# Lecture Notes: Reading a Binder Interface Through Its Mutations

The target is a GPW/gp25 family protein from uncultured Rikenella sp.

Target sequence: MSSKTITQIVRLGRKTLEESIRDNIRTILLTSRGEVPFRPRFGLGAERLLGGGMQSLDIAYEVADQLSRYEKRIKVRQVVTTEPEPGRREVAIHYEILSTTELQTLTISNQ

Starting binder sequence: NDDEDERVEEDGGEPMLILTVSQGYSEKEIMRKALRVALRYIRRLEEKGLYSISAEIKAMNAAKILFRRLVAQAKALRAAQ

Predicted structure:
């Protein structure tokens, strides 16, 4: 029996390697555990990372651990946590893109 | 032929997931094919050294969009007959 067919298209957008890495780092750090059902240990979560429940040393460790597991295209150089104003935490991740040796910084903050 | 129905193409460097199904396919068949086209894209990213978990999540979300649109379109076409 001949059947009618239907077609759908989804466009995914263009990203450079640098943009892909930055997006992935944000996803890793801001996704709560359990949000990705096929990866139950993936993520830190915005509240854990930025909400003041973790000590600065624990933040650096957890960020480095998560990135080593889930973003293999970089080498994490340093993680710096600051609180420039009361209640406003910033986490700066300094990393090297392994394929280009380019040094980058990504800062995540509560706003 | 799955290769003709489950396509990953680029338009000016923009990746696109393209899925063709029979109007009569079950929802399970449509979902299976949507997942397969997303997996084809993920494999191509791995081959190019561009795989990331955020890209995988985006691909899986695209599979959900393909599924929902095709199921809705198939239902609309059958209701019009």
């Amino acid at each position: 029996m001949s059947s009618k067919t239907i077609t759908q298209i989804v466009r995914l957008g263009r990203k450079t390697l640098e943009e892909s890495i930055r997006d992935n780092i944000r996803t890793i750090l801001l996704t709560s555990r359990g949000e990705v059902p096929f990866r139950p240990r993936f993520g830190l979560g915005a509240e854990r990372l930025l909400g003041g429940g973790m000590q600065s040393l624990d933040i650096a460790y957890e960020v480095a651990d998560q990135l080593s597991r889930y973003e293999k295209r970089i080498k994490v150089r340093q993680v710096v946590t600051t609180e420039p104003e009361p209640g406003r935490r910033e986490v700066a991740i300094h990393y090297e893109i392994l394929s280009t040796t380019e040094l980058q910084t990504l800062t995540i903050s509560n706003q | 032929n799955d290769d003709e129905d489950e396509r990953v193409e680029e338009d000016g460097g923009e990746p696109m997931l393209i899925l063709t199904v029979s109007q009569g396919y079950s929802e399970k068949e449509i979902m299976r094919k949507a997942l397969r086209v997303a997996l084809r894209y993920i494999r191509r990213l791995e081959e190019k050294g561009l795989y990331s978990i955020s890209a995988e999540i985006k691909a899986m979300n695209a599979a959900k969009i393909l599924f929902r649109r095709l199921v809705a379109q198939a239902k609309a076409l059958r209701a019009a007959q």

All structures and binding effects below are computed, not measured; however plausible, they remain predictions.

## 1. P to A at 15, I to T at 18, S to G at 52

Tested against the starting design, which is the first current lead, this triple variant is predicted to weaken binding. In the binder's second strand, P15 pairs backbone to backbone with target L12 and also packs on it; A15 keeps the pairing but loses the packing. T18 still packs on target I9, while G52, in a loop, all but loses S52's contact with N24. Binder residues D11, E14 and Y51 also lose polar contacts with the target. The smaller side chains at 15 and 52 may cost contact area, but the three mutations cannot be separated. The starting design stays the lead.

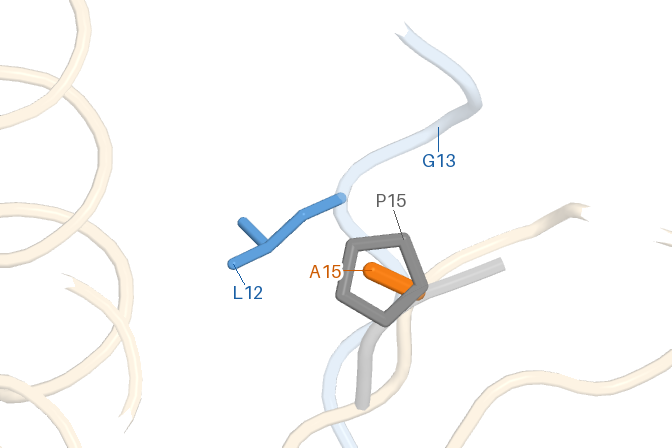
P to A at position 15, near target residues L12 and G13, with the old side chain in gray, the new one in orange and the target in blue. Throughout, dashed lines are the polar contacts of just the one model drawn; the description keeps to bonds found in a majority of the models.

## 2. M to R at 16

This single mutation gives a poorer predicted binder. M16, on strand 2, packs on target I9 and R11. R16 still reaches both, but now sets its positive charge close to that of R11. Nearby, binder E14 loses its salt bridge with R11 and its hydrogen bond to the backbone of G13. Repulsion between like charges is a likely reason. The lead is unchanged.

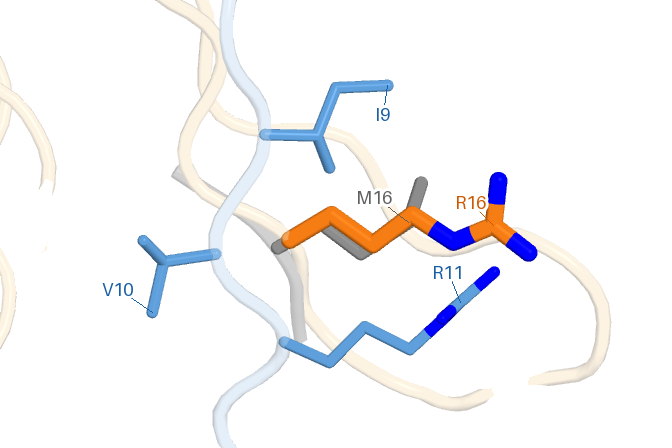
M to R at position 16, beside target residues I9, V10 and R11.

## 3. E to P at 14, L to N at 19, L to Y at 50

The trio is predicted to be strongly deleterious, and the model no longer places the binder with confidence, so its new contacts cannot be read. In the lead, E14 forms a salt bridge with target R11, L19 pairs through its backbone with Q8, and L50 makes only slight loop contacts. Losing the negative charge at 14 may hurt, but the variant does not show which mutation matters most. The lead stands.

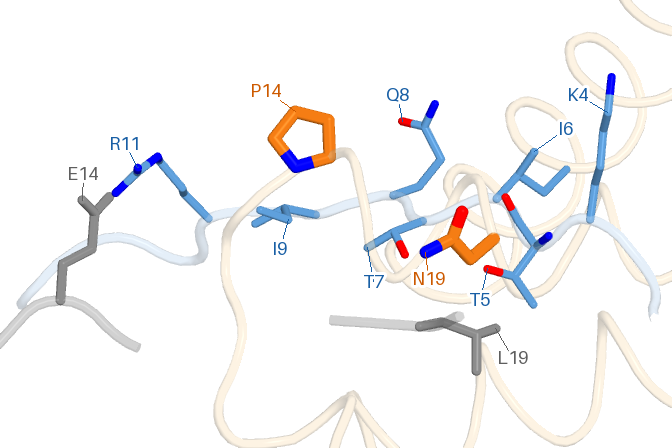
E to P at position 14 and L to N at position 19, with the variant laid onto the earlier design's pose near target residues Q8, I9 and R11.

## 4. K to E at 58

Here the mutation is predicted to strengthen binding, and the variant becomes the current lead. K58, on helix 2, packs on target L12 but sits near K15, another positive charge. E58 keeps the packing and forms a salt bridge with K15. Swapping repulsion for attraction probably explains the gain, which comes even though binder E14 loses its packing on R11 and its hydrogen bond to the backbone of G13.

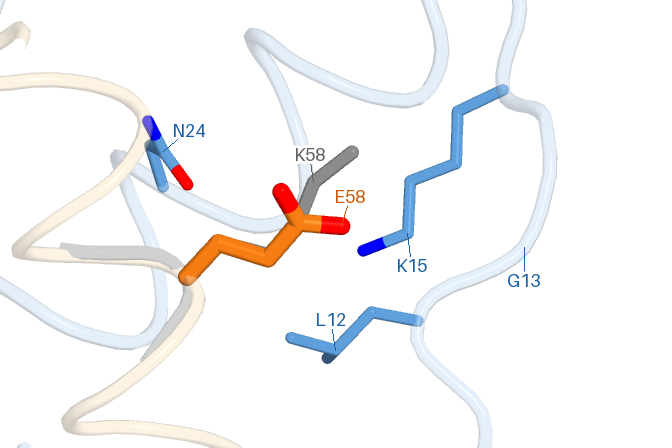
K to E at position 58, with the old binder laid onto the new pose near target residues L12, G13, K15 and N24.

## 5. K to P at 64

A large loss of binding is predicted. Position 64 lies within helix 2 and has no steady target contact before or after the mutation, so the contacts at this site do not explain the result. Proline commonly disrupts helices, and this helix carries much of the interface; damage to the binder's own shape is therefore a reasonable inference. The E58 design remains the lead.

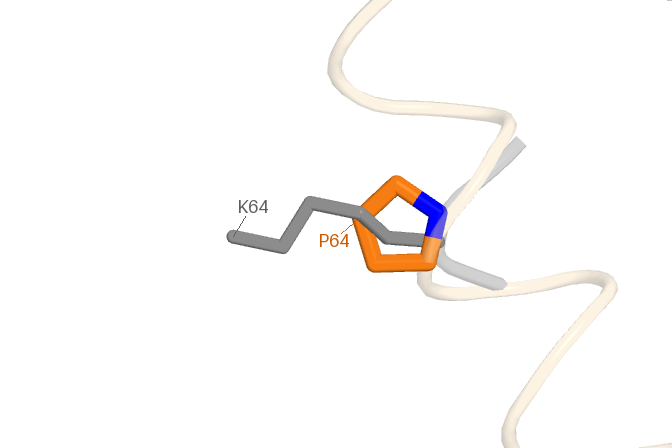
K to P at position 64, with the old binder laid onto the new pose and no target residue close enough to be drawn.

## 6. I to A at 42, Y to D at 51, L to N at 66

Taken together, these mutations are predicted to be very harmful, and the binder's placement becomes unreliable. I42, on helix 1, has no steady target contact in the lead. Y51, in a loop, hydrogen-bonds to target R39, and L66, on helix 2, packs on Q8, I9 and V10. A polar N66 may suit that partly greasy patch poorly, though the blame cannot be assigned within the trio. The lead does not change.

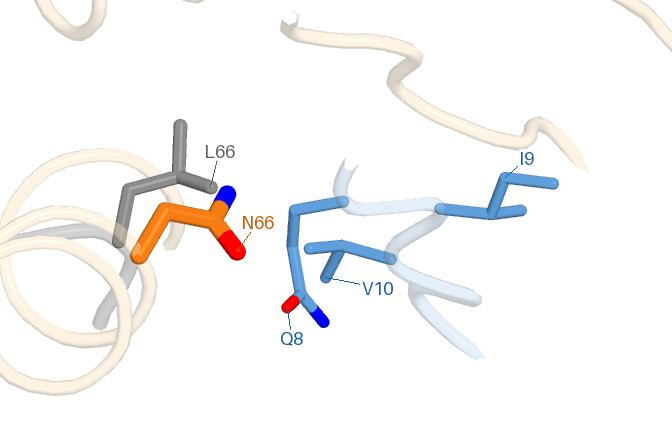
L to N at position 66, near target residues Q8, I9 and V10.

## 7. L to Y at 19

Alone, this mutation makes for a far poorer predicted binder. L19 sits in strand 2, where its backbone pairs with that of target Q8. With Y19 the model finds no dependable placement. Tyrosine is bulkier and more polar than leucine and may not be accommodated here, but the contacts do not reveal why. The lead holds.

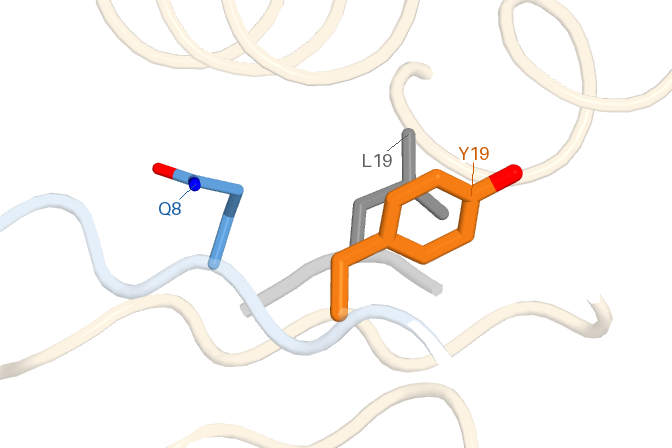
L to Y at position 19, near target residue Q8.

## 8. E to D at 9, E to D at 58, Q to E at 73

The combination is predicted to be neutral. D9 has no steady target contact, just like E9. D58 keeps the salt bridge with target K15 but loses the packing on L12, as might be expected of a shorter side chain with the same charge. E73, on helix 2, preserves Q73's packing on I6 and hydrogen bond to Q8. With no clear gain, the variant is not carried forward.

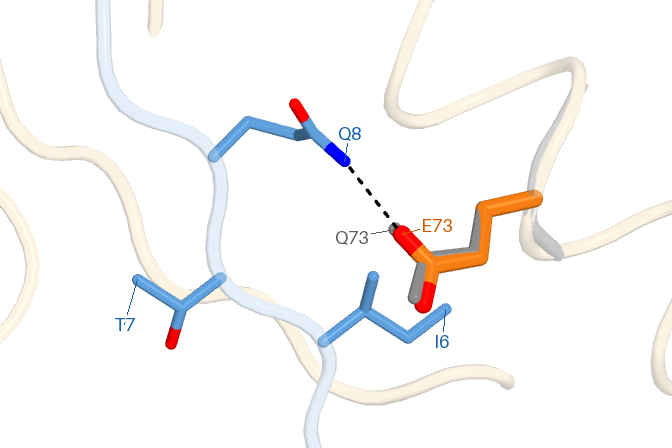
Q to E at position 73, with the old binder laid onto the new pose near target residues I6, T7 and Q8.

## 9. L to K at 66

This variant is predicted to bind far more weakly. L66 packs on target Q8, I9 and V10; K66 keeps packing only on V10, while its backbone hydrogen-bonds to Q8. Binder F67 gains contacts with Q8 and V10, but V21 loses packing on I6, and A62 and I65 both lose theirs on V10. A charged side chain probably fits this largely hydrophobic patch badly. The lead stays put.

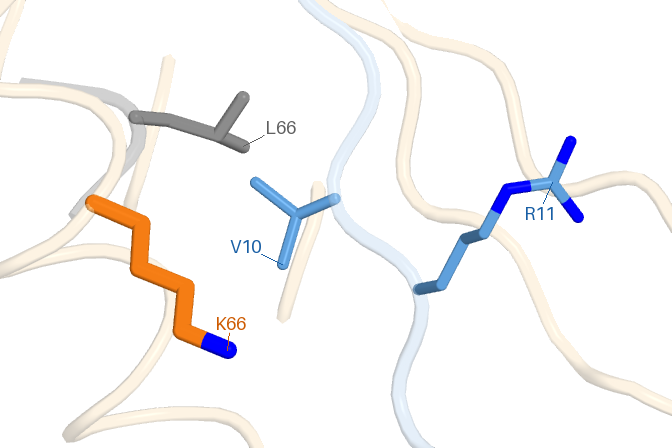
L to K at position 66, with the old binder laid onto the new pose near target residues V10 and R11.

## 10. L to R at 17

The predicted effect is heavily deleterious. L17, on strand 2, pairs through its backbone with target V10 and packs on L12. R17 leaves the model without a trustworthy pose. Putting a positive charge where a greasy side chain meets leucine is a plausible cause. The lead is retained.

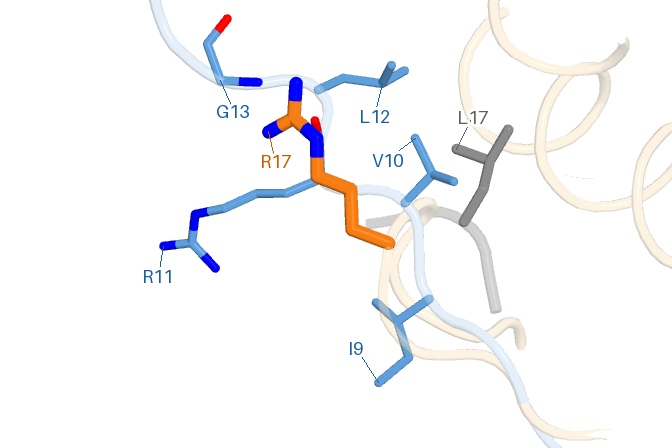
L to R at position 17, with the variant laid onto the earlier design's pose near target residues V10, R11 and L12.

## 11. L to M at 17, S to A at 54, Q to E at 73

As a set, these mutations are predicted to be helpful, and they are carried forward into a new current lead. M17 keeps the backbone pairing with target V10 and the packing on L12. A54, at the start of helix 2, keeps its backbone hydrogen bond to N24 and adds packing on N24 and T27. E73 retains both of Q73's contacts. In the nearby loop, G49 and L50 gain backbone hydrogen bonds to R73 and S20. The added contacts may help, but no single mutation can claim the gain.

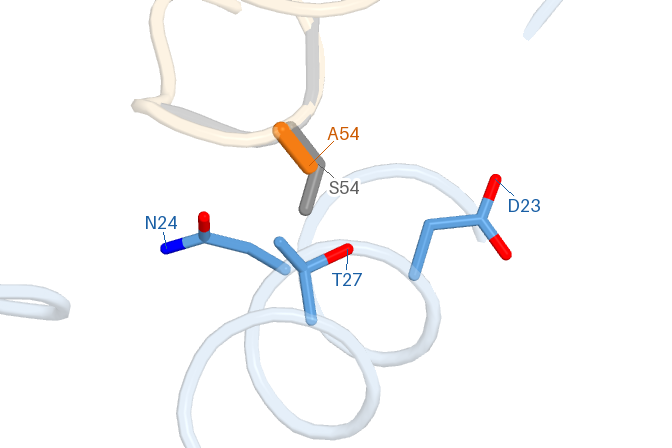
S to A at position 54, with the old binder laid onto the new pose near target residues D23, N24 and T27.

## 12. P to M at 15, M to F at 17, E to F at 73

The result is a poorer predicted binder than the lead. M15 keeps the backbone pairing with target L12 but loses P15's packing on it, while F17 retains both of M17's contacts. F73 still packs on I6 but cannot replace E73's hydrogen bond to Q8, since its side chain has no polar group. Binder D11 also loses its salt bridge with R11. These losses fit the outcome without isolating its cause, and the lead remains.

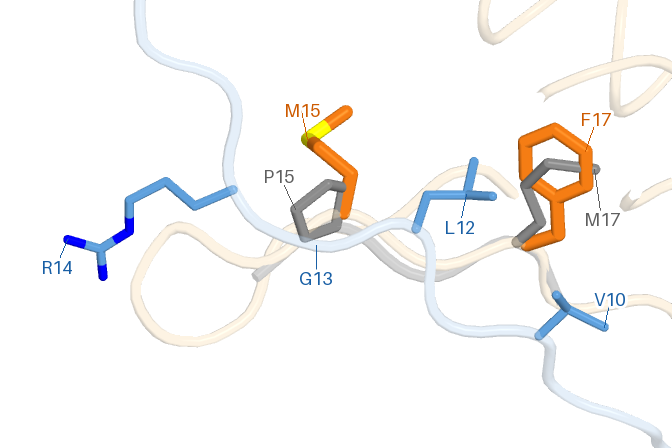
P to M at position 15 and M to F at position 17, near target residues V10, L12, G13 and R14.

## 13. L to Y at 19, S to L at 52, Q to W at 81

A severe loss of binding is predicted, with no reliable pose. In the lead, L19 pairs with target Q8, S52 packs on N24, and Q81, near the binder's end, makes only light contact with K4. Since Y19 alone is already very damaging in an earlier lead, it may be enough to account for this result; the effects of L52 and W81 stay unknown. Nothing is carried forward.

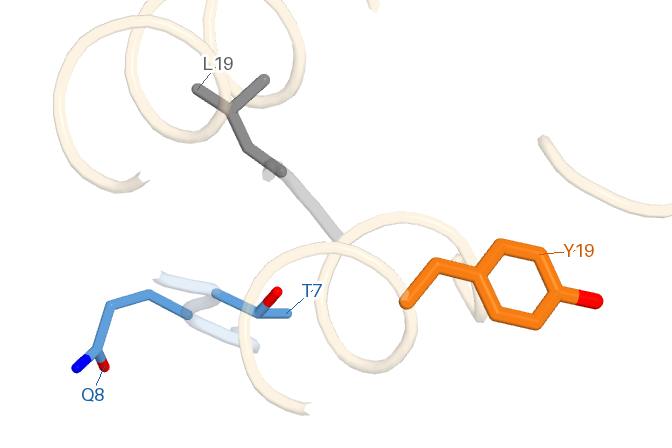
L to Y at position 19, with the variant laid onto the earlier design's pose near target residues T7 and Q8.

## 14. E to R at 14, L to Y at 19, S to V at 22

This variant, too, is predicted to be very harmful, and its placement is uncertain. E14 packs on target R11 and forms a salt bridge with it, so R14 would replace attraction with likely repulsion. S22 has only slight contacts with S3, K4 and T5. Y19 is again present, however, so the penalty cannot be pinned on position 14. The lead is kept.

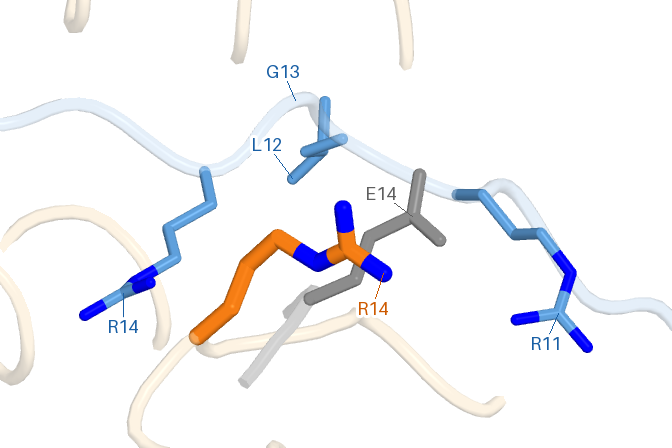
E to R at position 14, with the variant laid onto the earlier design's pose near target residues R11, L12, G13 and R14.

## 15. L to P at 19, E to K at 58, L to F at 70

Binding is predicted to weaken greatly, and the pose cannot be trusted. L19 supplies backbone pairing to target Q8, E58 packs on L12, and L70, on helix 2, packs on I6, T7 and Q8. K58 restores the starting residue, and with it a positive charge near K15. Proline is also generally a poor fit within a paired strand. Either could contribute, and the variant does not decide between them. The lead is unaltered.

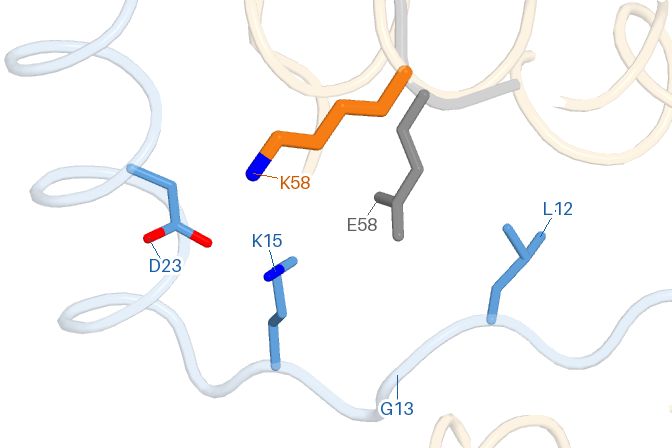
E to K at position 58, with the variant laid onto the earlier design's pose near target residues L12, G13, K15 and D23.

## 16. M to E at 16, V to Q at 21, E to W at 58

The trio is a much poorer predicted binder without a dependable pose. M16 packs on target I9 and R11, V21 pairs through its backbone with I6, and E58 packs on L12. E16 would bring a charge opposite to that of R11, so simple charge matching does not predict this outcome. W58 gives up the negative charge near K15, which may matter, but the cause stays open. The lead survives.

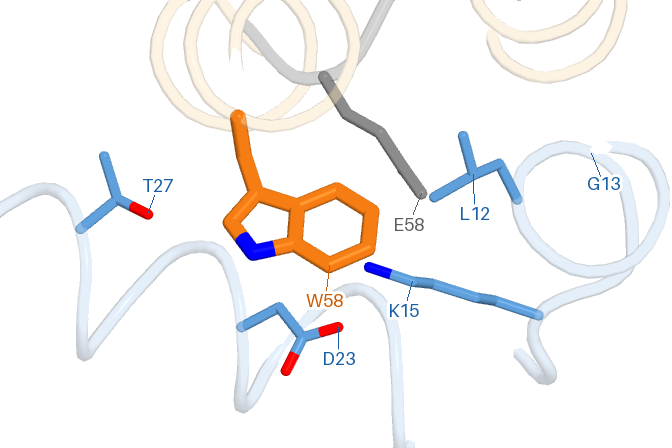
E to W at position 58, near target residues L12, G13, K15, D23 and T27.

## 17. T to L at 20, L to W at 50, A to V at 74

These mutations are predicted to be strongly deleterious together, and the model loses confidence in the pose. T20, on strand 2, packs on target T5 and hydrogen-bonds to T7. L50, in a loop, packs on the target's L17 and makes a backbone hydrogen bond to S20; A74 only grazes I6. Leucine at 20 cannot make a side-chain hydrogen bond, one possible reason among several. The lead persists.

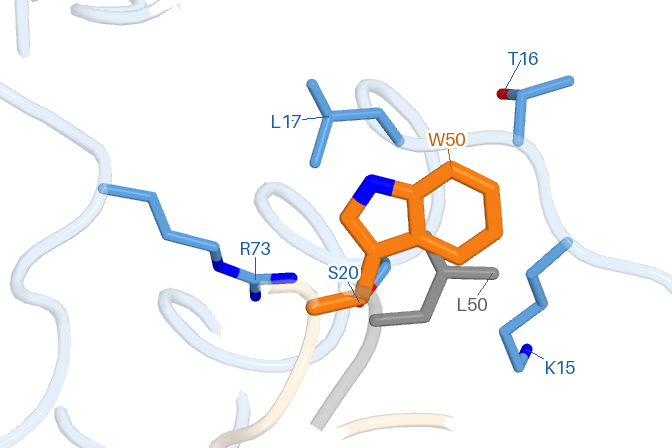
L to W at position 50, with the variant laid onto the earlier design's pose near target residues K15, T16, L17, S20 and R73.

## 18. Q to K at 23, E to R at 47, E to N at 73

This variant is a better predicted binder and becomes the current lead. K23 keeps the backbone pairing with target K4 but loses packing on it, R47 has no steady target contact, and N73 keeps packing on I6 without the hydrogen bond to Q8. The loop at 49 and 50 also gives up contacts. Elsewhere, on helix 1, L35 gains packing on V36 and P37, and L39 on F38. This new hydrophobic contact may outweigh the losses, but which mutation brings it about is unclear.

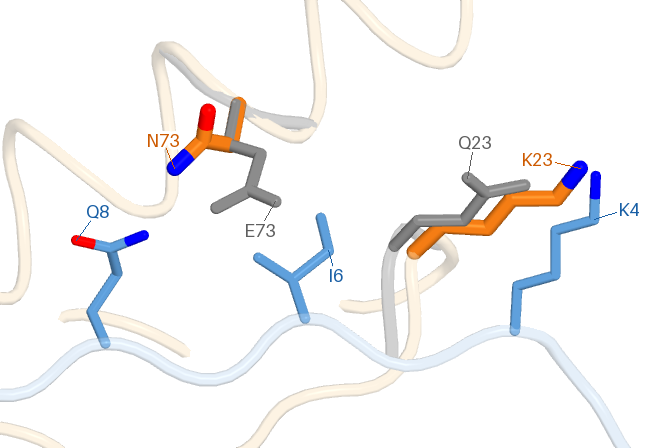
Q to K at position 23 and E to N at position 73, with the old binder laid onto the new pose near target residues K4, I6 and Q8.

## 19. L to Q at 70

On its own, this mutation is predicted to weaken binding severely. L70 packs on target I6 and Q8. Q70 keeps contact with Q8 and its side chain hydrogen-bonds to the backbone of I6, but the packing on I6 is gone. Binder E58 regains a salt bridge with K15, while L35 loses packing on V36. The new polar contacts apparently do not repay the lost hydrophobic one. The lead stays as it was.

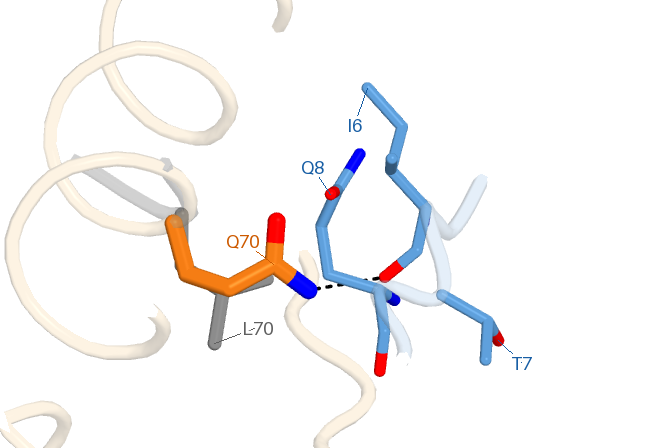
L to Q at position 70, with the old binder laid onto the new pose near target residues I6, T7 and Q8.

## The best design and what this target wants

The best design is the variant carrying K23, R47 and N73 on top of M17, A54 and E58. It is predicted to bind far more strongly than the starting design.

Final binder sequence: NDDEDERVEEDGGEPMMILTVSKGYSEKEIMRKALRVALRYIRRLERKGLYSIAAEIEAMNAAKILFRRLVANAKALRAAQ

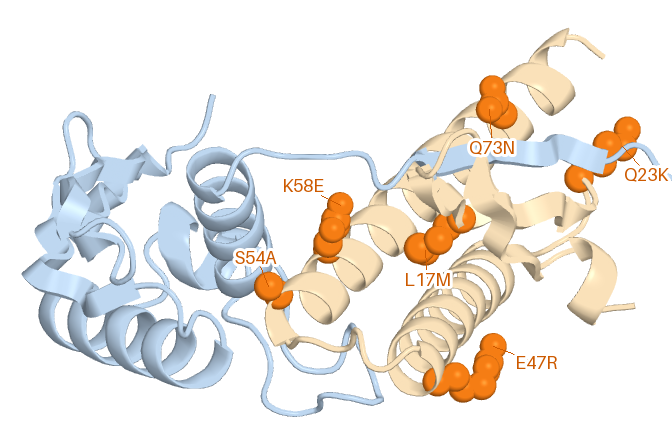
The whole final complex, with the target in pale blue, the binder in pale orange and the side chains that differ from the start as orange spheres.

The predictions favor a binder that pairs one strand with the target's edge and lays a helix beside it. On strand 2, positions 15, 17, 19 and 21 pair with target L12, V10, Q8 and I6. Position 17 accepts L or M, but R is very costly. Position 19 should stay L, since Y alone is severely harmful. P15 looks worth keeping: both replacements lose packing on L12, though each came with other mutations.

On helix 2, positions 66 and 70 need hydrophobic side chains against I6, Q8, I9 and V10; K66 and Q70 are each very damaging alone. Position 64 should not be proline. Position 73 is more forgiving, with Q, E and N all appearing in leads.

Charge matters around the target's basic residues. E58 near K15 is clearly favored over K, and D seems tolerable. D11 and E14 suit R11, whereas R16 beside it is harmful. Position 16 is best left as M; E16 appears only in a failed trio, so its own effect is unknown. At position 54, a small A sits well near N24 and T27, though its separate contribution is untested.

Above all, the predictions warn against placing charged or polar side chains in the hydrophobic patch, positive charges beside R11 or K15, and proline within the helix.